The target is a CYTH domain-containing protein. Its binding site combines a largely hydrophobic stretch of β-sheet with an adjoining helix and nearby loops, and includes several charged residues.

Target sequence: MGKEVERKFLVSSTAWRDLAEADIRILQFYLATAPGRTVRIRISDGASAKLTLKFGSSARERDEFEYPIPLAEAVEMLDFAIGRVIEKTRHHVRHRGYLYEVDVFGGALAGLVVAELETPEEVPDEMLPDWLGREVTGEQKFYNASLALGGIPEIAA

The starting design is a 66-residue minibinder that meets the site with two helices and a C-terminal loop: SKEQLLKAIEFLEFMIDYIEENGDLNSEETKKQLKVLKMLLKRAIEYLNNDGGDDDDDEEEFSLFR

Backbone model:
Amino acid sequence: MGKEVERKFLVSSTAWRDLAEADIRILQFYLATAPGRTVRIRISDGASAKLTLKFGSSARERDEFEYPIPLAEAVEMLDFAIGRVIEKTRHHVRHRGYLYEVDVFGGALAGLVVAELETPEEVPDEMLPDWLGREVTGEQKFYNASLALGGIPEIAA
Amino acid sequence: SKEQLLKAIEFLEFMIDYIEENGDLNSEETKKQLKVLKMLLKRAIEYLNNDGGDDDDDEEEFSLFR
């Protein structure tokens, strides 16, 4: 696992859409949670599925075990989902050589758009695209597991 | 790999123990979580035991129900 700087931003602008290069439809749901540990399934493009075990209690120790699983079995496990099933389309958008993953949520989380940036080094703020909104890096309420269990956080205008 | 399976087994055992100790055992959601975790633990142990042969797995799919 590489040491990546991950940043997360809300997005309300649509200016990025003309820049998007590729997209992936994601259906993701959680099967079990405990402090510092989750078990989840992600179905991508309705065609492939993975089981992920996120292991470790500290940010420095990131053991994630991903296992491809049969798509039909992943679909059957929807009956065991806890919380909300996350439906989102992930778009790849490049800006100044950096790749942003812009997730457009649907279903129960419709209206939420989040961009993520993973880089080997910090990106200066002046290098960020103008279409990014408020940075929410490290705000647990915007983690996928938190969104699944608690929904879109209440945000004052 | 075998090392990842062993870590996955420890992960699953920890979660089962945690939920049995701290969860609302009368809750249907808790029962569902435990059922899934125990199923996954059983499958991981079966894979570990079958992978004891000289067959380095080539990213075959992990079947939840076999």
């Amino acid at each position: 696992m590489g040491k990546e700087v991950e940043r997360k931003f809300l997005v309300s602008s649509t200016a990025w859409r003309d820049l998007a290069e590729a997209d992936i439809r994601i259906l993701q749901f959680y099967l079990a949670t405990a402090p510092g540990r989750t078990v989840r399934i992600r179905i991508s493009d309705g065609a492939s599925a993975k089981l992920t075990l996120k292991f470790g209690s500290s940010a420095r120790e990131r053991d994630e075990f991903e296992y491809p699983i049969p798509l039909a079995e992943a679909v059957e496990m929807l009956d065991f989902a806890i919380g909300r099933v996350i439906e989102k389309t992930r778009h790849h958008v490049r800006h100044r050589g950096y790749l942003y993953e812009v997730d457009v949520f649907g279903g129960a989380l419709a209206g939420l758009v989040v961009a993520e940036l993973e880089t080997p080094e910090e990106v200066p703020d002046e290098m960020l695209p103008d279409w990014l909104g408020r940075e929410v890096t490290g705000e647990q309420k915007f983690y996928n597991a938190s969104l699944a269990l608690g929904g879109i956080p209440e945000i004052a205008a | 790999s075998k090392e990842q399976l062993l870590k996955a087994i420890e992960f699953l055992e920890f979660m089962i123990d945690y939920i049995e100790e701290n969860g609302d055992l009368n809750s249907e959601e808790t029962k569902k979580q435990l059922k899934v975790l125990k199923m996954l633990l059983k499958r991981a142990i079966e894979y570990l035991n079958n992978d004891g042969g000289d067959d380095d797995d080539d990213e075959e799919e992990f079947s939840l129900f076999r």

All structures and binding effects described here are computational predictions, not experimental measurements. Each trial mutates the parent sequence, meaning the best design so far, and is compared with it.

## Trial 1

Predicted binding is improved by A8K+F11E+E59D. Binder F11 lay against target R37, V39 and L53 through F55; glutamate keeps the F55 contact and forms a salt bridge with R37. Where binder A8 only grazed the surface, the longer lysine rests on target L53 and F65 and hydrogen-bonds to Y67. Binder position 59 makes no stable contact either way. The new polar pairings plausibly explain the gain, although neither is isolated. This variant becomes the parent sequence.

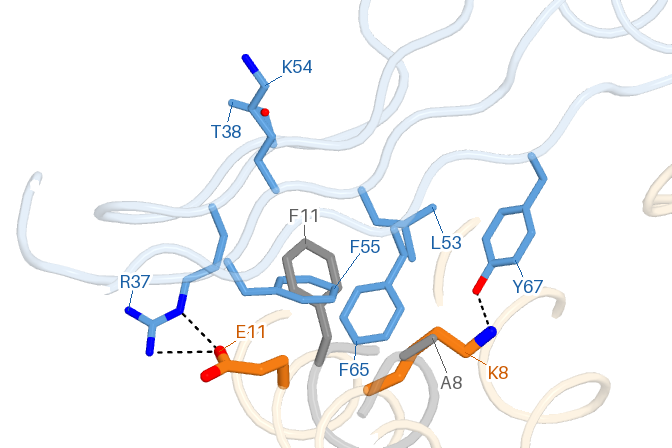
F11E and A8K near target R37, F55 and Y67, with old side chains gray, new ones orange and target residues blue. In every panel, a dashed line is a polar contact in that particular model; the text goes by what most predictions agree on, which may be fewer bonds.

## Trial 2

K8L+F14Y+F62I gives a poorer predicted binder. Binder L8 adds nonpolar contact with target F55 but cannot hydrogen-bond to Y67. Binder I62 loses phenylalanine's contacts with target L51 and I69, while position 14 stays against target R37. Either loss could contribute.

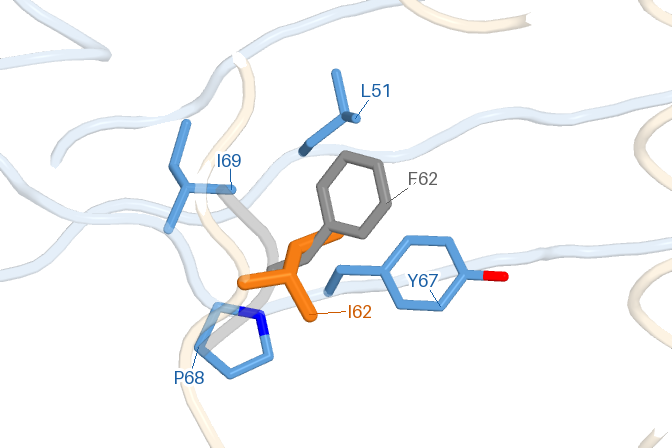
F62I beside target L51, Y67, P68 and I69.

## Trial 3

With K8L+F14Y+V36M, predicted binding is again reduced. Binder Y14 and M36 touch the same target residues as their predecessors, whereas L8 again gives up the hydrogen bond to target Y67. That bond is a likely common cause, though both trials also share F14Y.

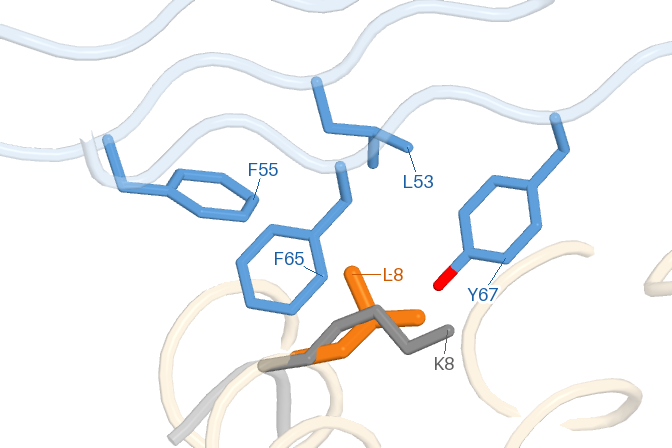
K8L among target L53, F55, F65 and Y67.

## Trial 4

E29V+E61P+F62M leaves predicted binding essentially unchanged. Binder V29 still touches target I82, and binder P61 still lies along target P68 to P70. Binder M62 loses target L51 and I69 but retains Y67 and the backbone hydrogen bond with P68, suggesting that an aromatic ring is dispensable here.

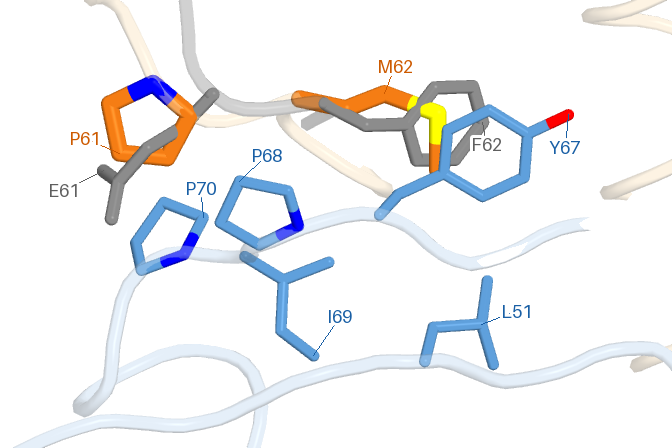
F62M and E61P alongside target L51 and Y67 to P70.

## Trial 5

By the model, Q4I+K35M+S63G is about as likely to bind as the parent sequence. Binder I4 and M35 preserve contacts with target F65 and F80, respectively. Glycine removes the hydrogen bond from binder S63 to target E73, so that bond appears expendable, unless the other mutations compensate.

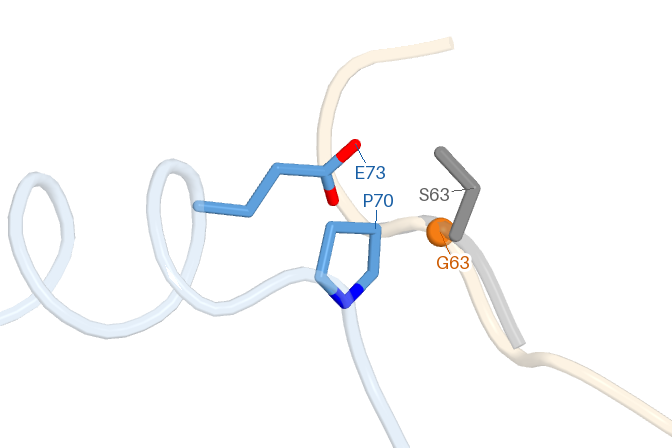
S63G near target P70 and E73.

## Trial 6

F14Y+L64F makes no clear difference to predicted binding. Binder Y14 remains against target R37, and the bulkier F64 exchanges target M77 for L51 and I69. Meanwhile, binder F62 loses its backbone hydrogen bond with target P68, perhaps offsetting the new packing.

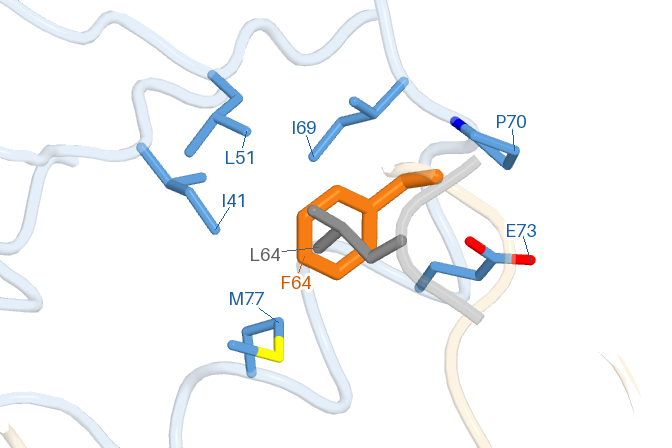
L64F among target L51, I69, E73 and M77.

## Trial 7

Predicted binding holds steady with V36I+A44S+F62L. Binder I36 occupies valine's hydrophobic patch on target L31, M77 and F80, and binder position 44 still has no lasting contact. Binder L62, like methionine, keeps target Y67 and the P68 backbone bond while releasing L51 and I69.

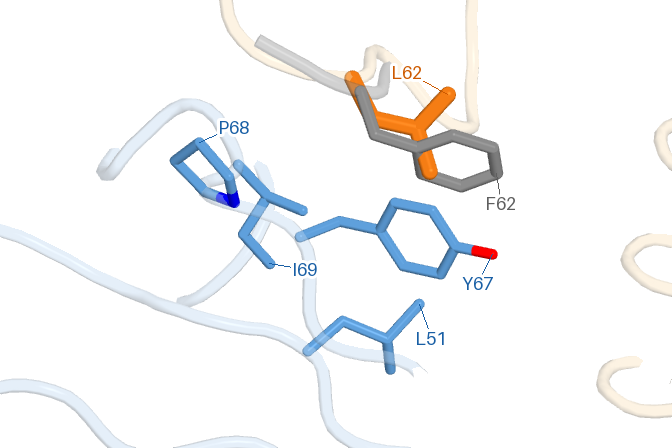
F62L beside target L51, Y67, P68 and I69.

## Trial 8

E11K+E29D is predicted to diminish binding sharply. Reversing the charge at binder position 11 replaces the salt bridge to target R37 with one to D63, and the shorter binder D29 scarcely reaches target I82. Leaving the arginine without its partner and near another positive charge is a plausible cause, although E29D may contribute.

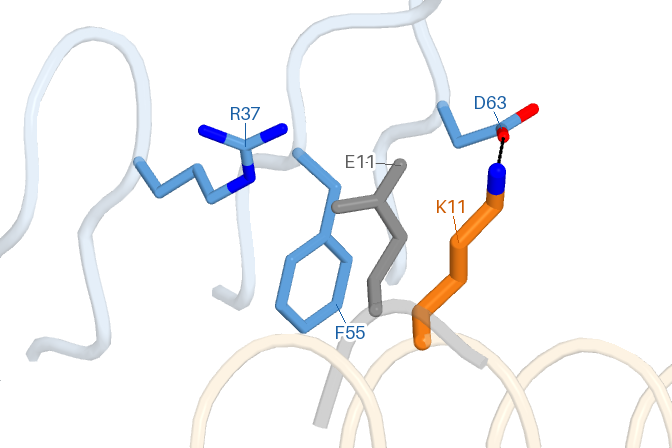
E11K with target R37, F55 and D63.

## Trial 9

For E11D+E29D+V36I, predicted binding is weaker. Binder D11 retains the salt bridge to target R37, and binder D29 and I36 keep their predecessors' partners, so the contacts do not explain the decline. Because V36I appeared tolerated earlier, the shorter reach of one or both aspartates may be responsible.

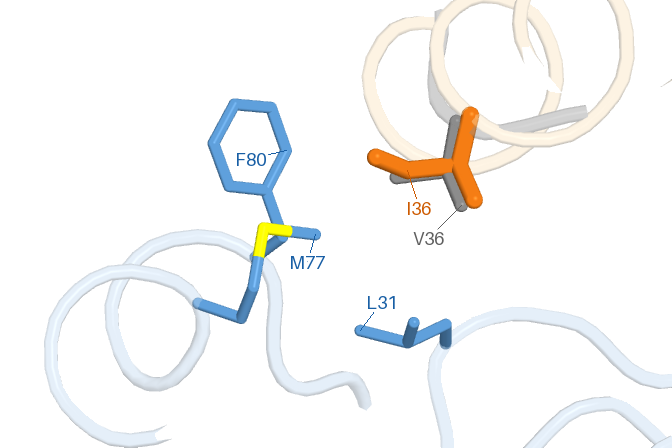
V36I against target L31, M77 and F80.

## Trial 10

E29S+Q33N+L64F is far less likely to bind, by the model. The variant cannot be placed reliably on the target, so its contacts are unknown. In the parent sequence, binder Q33 touches target A32 and I82 and hydrogen-bonds to the T33 backbone, while binder E29 also meets target I82. Shortening these side chains may undo that anchorage, since L64F appeared tolerated in trial 6.

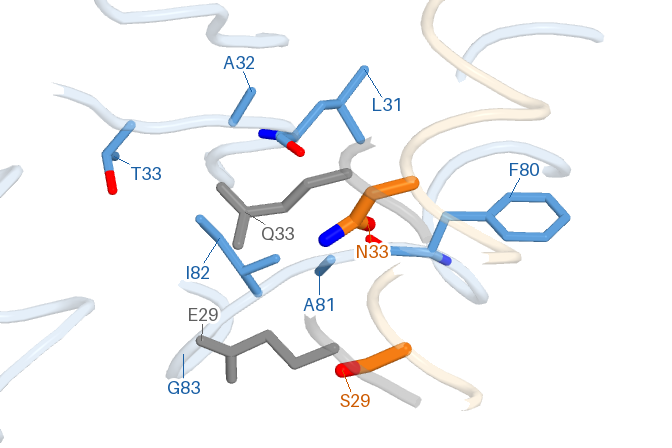
Q33N and E29S with target A32, T33 and I82.

## Trial 11

Q4K+F62I yields a better predicted binder. Binder K4 lies against target F65, as glutamine did. Binder I62 keeps target Y67 and the P68 backbone bond but relinquishes L51 and I69, while binder L64 and F65 gain contacts with target I69 and E76, respectively. The loop may sit more favorably, yet the same gains accompanied no improvement in trial 4, so the explanation is incomplete. Neither mutation can be credited alone, and both enter the parent sequence.

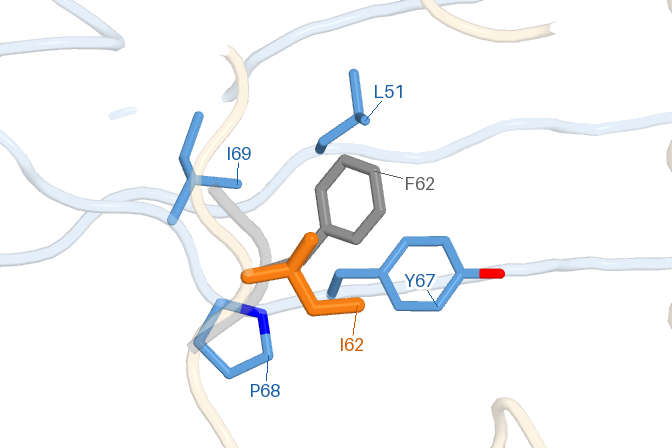
F62I next to target L51, Y67, P68 and I69.

## Trial 12

After K4M+D55E, predicted binding is effectively unchanged. Binder M4 takes over lysine's contact with target F65, and binder position 55 has no steady partner before or after. Position 4 therefore seems not to need a positive charge; a chain of carbons against the aromatic ring may suffice.

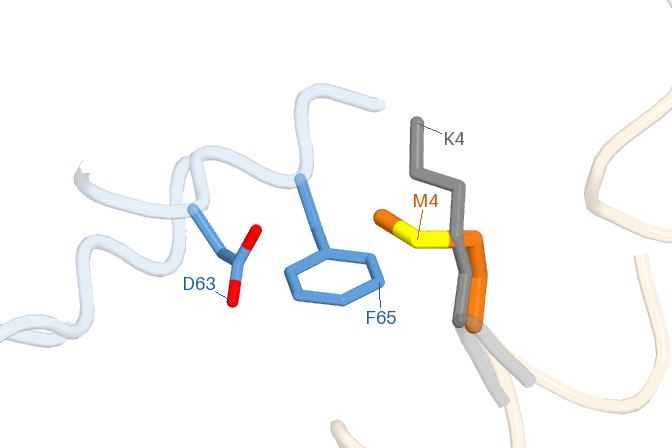
K4M near target D63 and F65.

## Trial 13

E11I+E29I reduces predicted binding. Binder I11 touches target F55 and F65 but cannot form the salt bridge to R37, and binder L12 and M15 lose contact with target F55. Binder position 29 shifts from target I82 to F80. The added hydrophobicity apparently does not repay these losses.

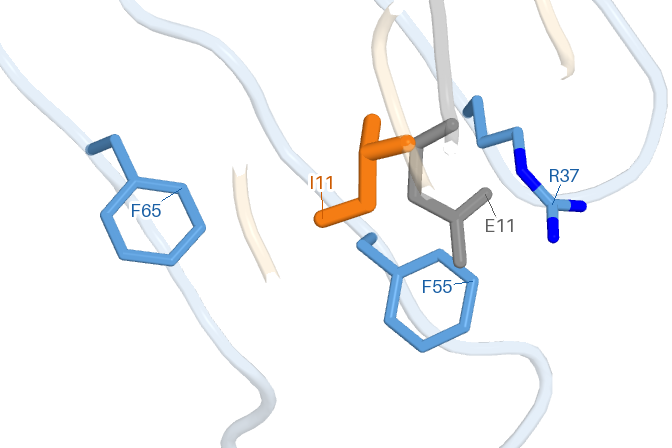
E11I with target R37, F55 and F65.

## Trial 14

The E11M+L37I+E60A variant is a poorer predicted binder. Binder M11 lies against target R37, L53 and F55 without pairing with the arginine's charge, and binder L12 and M15 again lose target F55. Binder I37 still meets target A32, and binder position 60 still only brushes target P68, making E11M the likeliest cause.

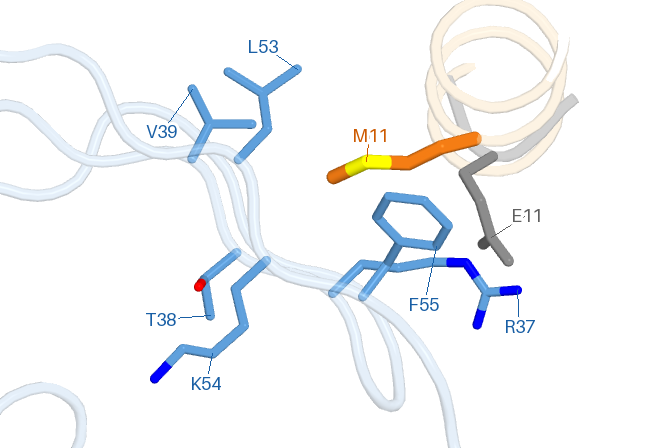
E11M among target R37, L53 and F55.

## Trial 15

With E29L+Q33Y, predicted binding is much weaker. No dependable bound arrangement emerges, so any explanation is tentative. A bulky tyrosine may be unable to reproduce the hydrogen bond from binder Q33 to the target T33 backbone. Both variants that replace Q33 fare badly, but both also alter binder E29.

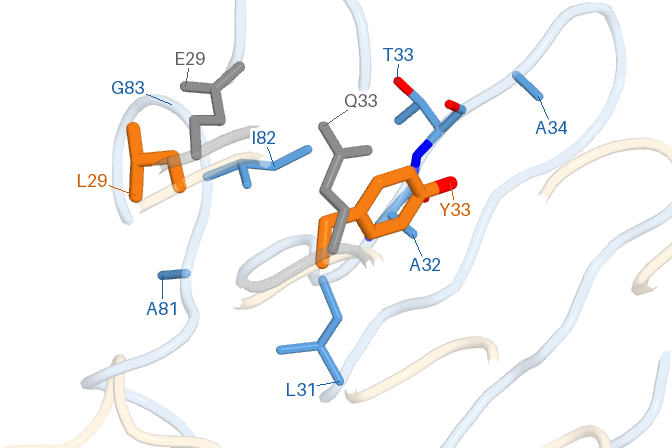
Q33Y and E29L, laid onto the earlier design's pose, near target A32, T33 and I82.

## Trial 16

L5I+K7I+L64F leaves predicted binding about the same, and the parent sequence is retained. Binder I5 and I7 make no stable contacts, and the residues they replace made little or none. Binder F64 adds target L51 to leucine's partners, but binder V36 loses target M77, possibly balancing the gain.

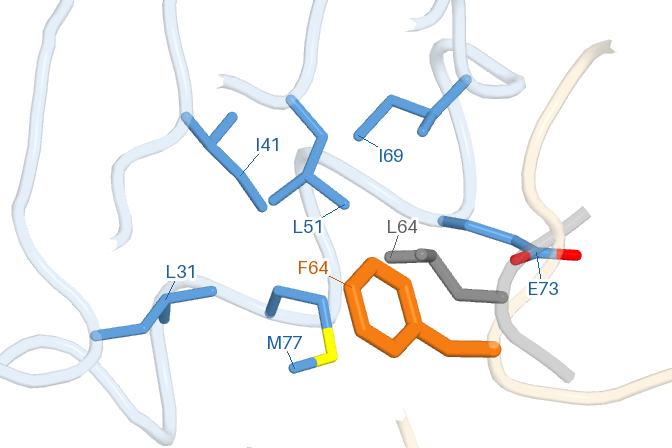
L64F surrounded by target L51, I69, E73 and M77.

## The final design and its interface

The best design comes from trial 11 and carries Q4K+A8K+F11E+E59D+F62I. It is a better predicted binder than the starting design, and its interface is modelled with confidence.

Final sequence: SKEKLLKKIEELEFMIDYIEENGDLNSEETKKQLKVLKMLLKRAIEYLNNDGGDDDDDDEEISLFR

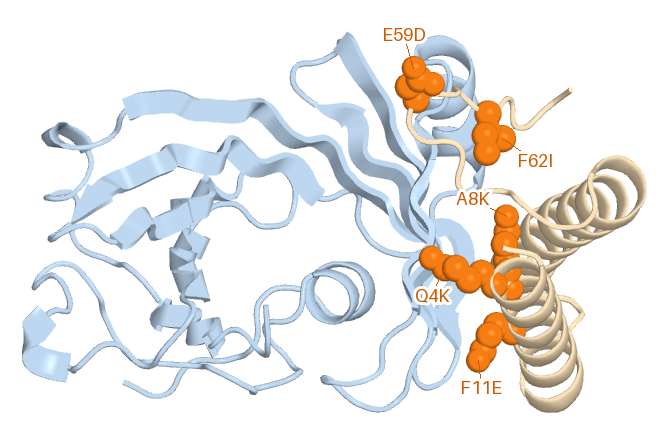
The final complex, with the target pale blue, the binder pale orange and side chains that differ from the start as orange spheres.

On the binder's first helix, the predictions favor polar partners set within hydrophobic packing: glutamate at position 11 for target R37, and lysine at position 8 for target Y67. Binder L12, F14, M15 and Y18 cover the surrounding surface, and position 4 accepts several side chains against target F65. Variants with leucine at position 8, or a shorter, nonpolar or positive residue at 11, all fare worse, though always alongside other mutations.

On the second helix, the predictions favor keeping Q33 for its hydrogen bond to the target backbone, with valine or isoleucine at position 36 against target L31, M77 and F80. Aspartate at binder position 29 and joint replacement of E29 and Q33 are best avoided.

In the binder's loop, they favor a hydrophobic residue at position 62, not necessarily aromatic, and leucine or phenylalanine at 64. In the final design these positions make backbone hydrogen bonds to target P68 and E73, and extra bulk at 64 brings no evident gain in predicted binding.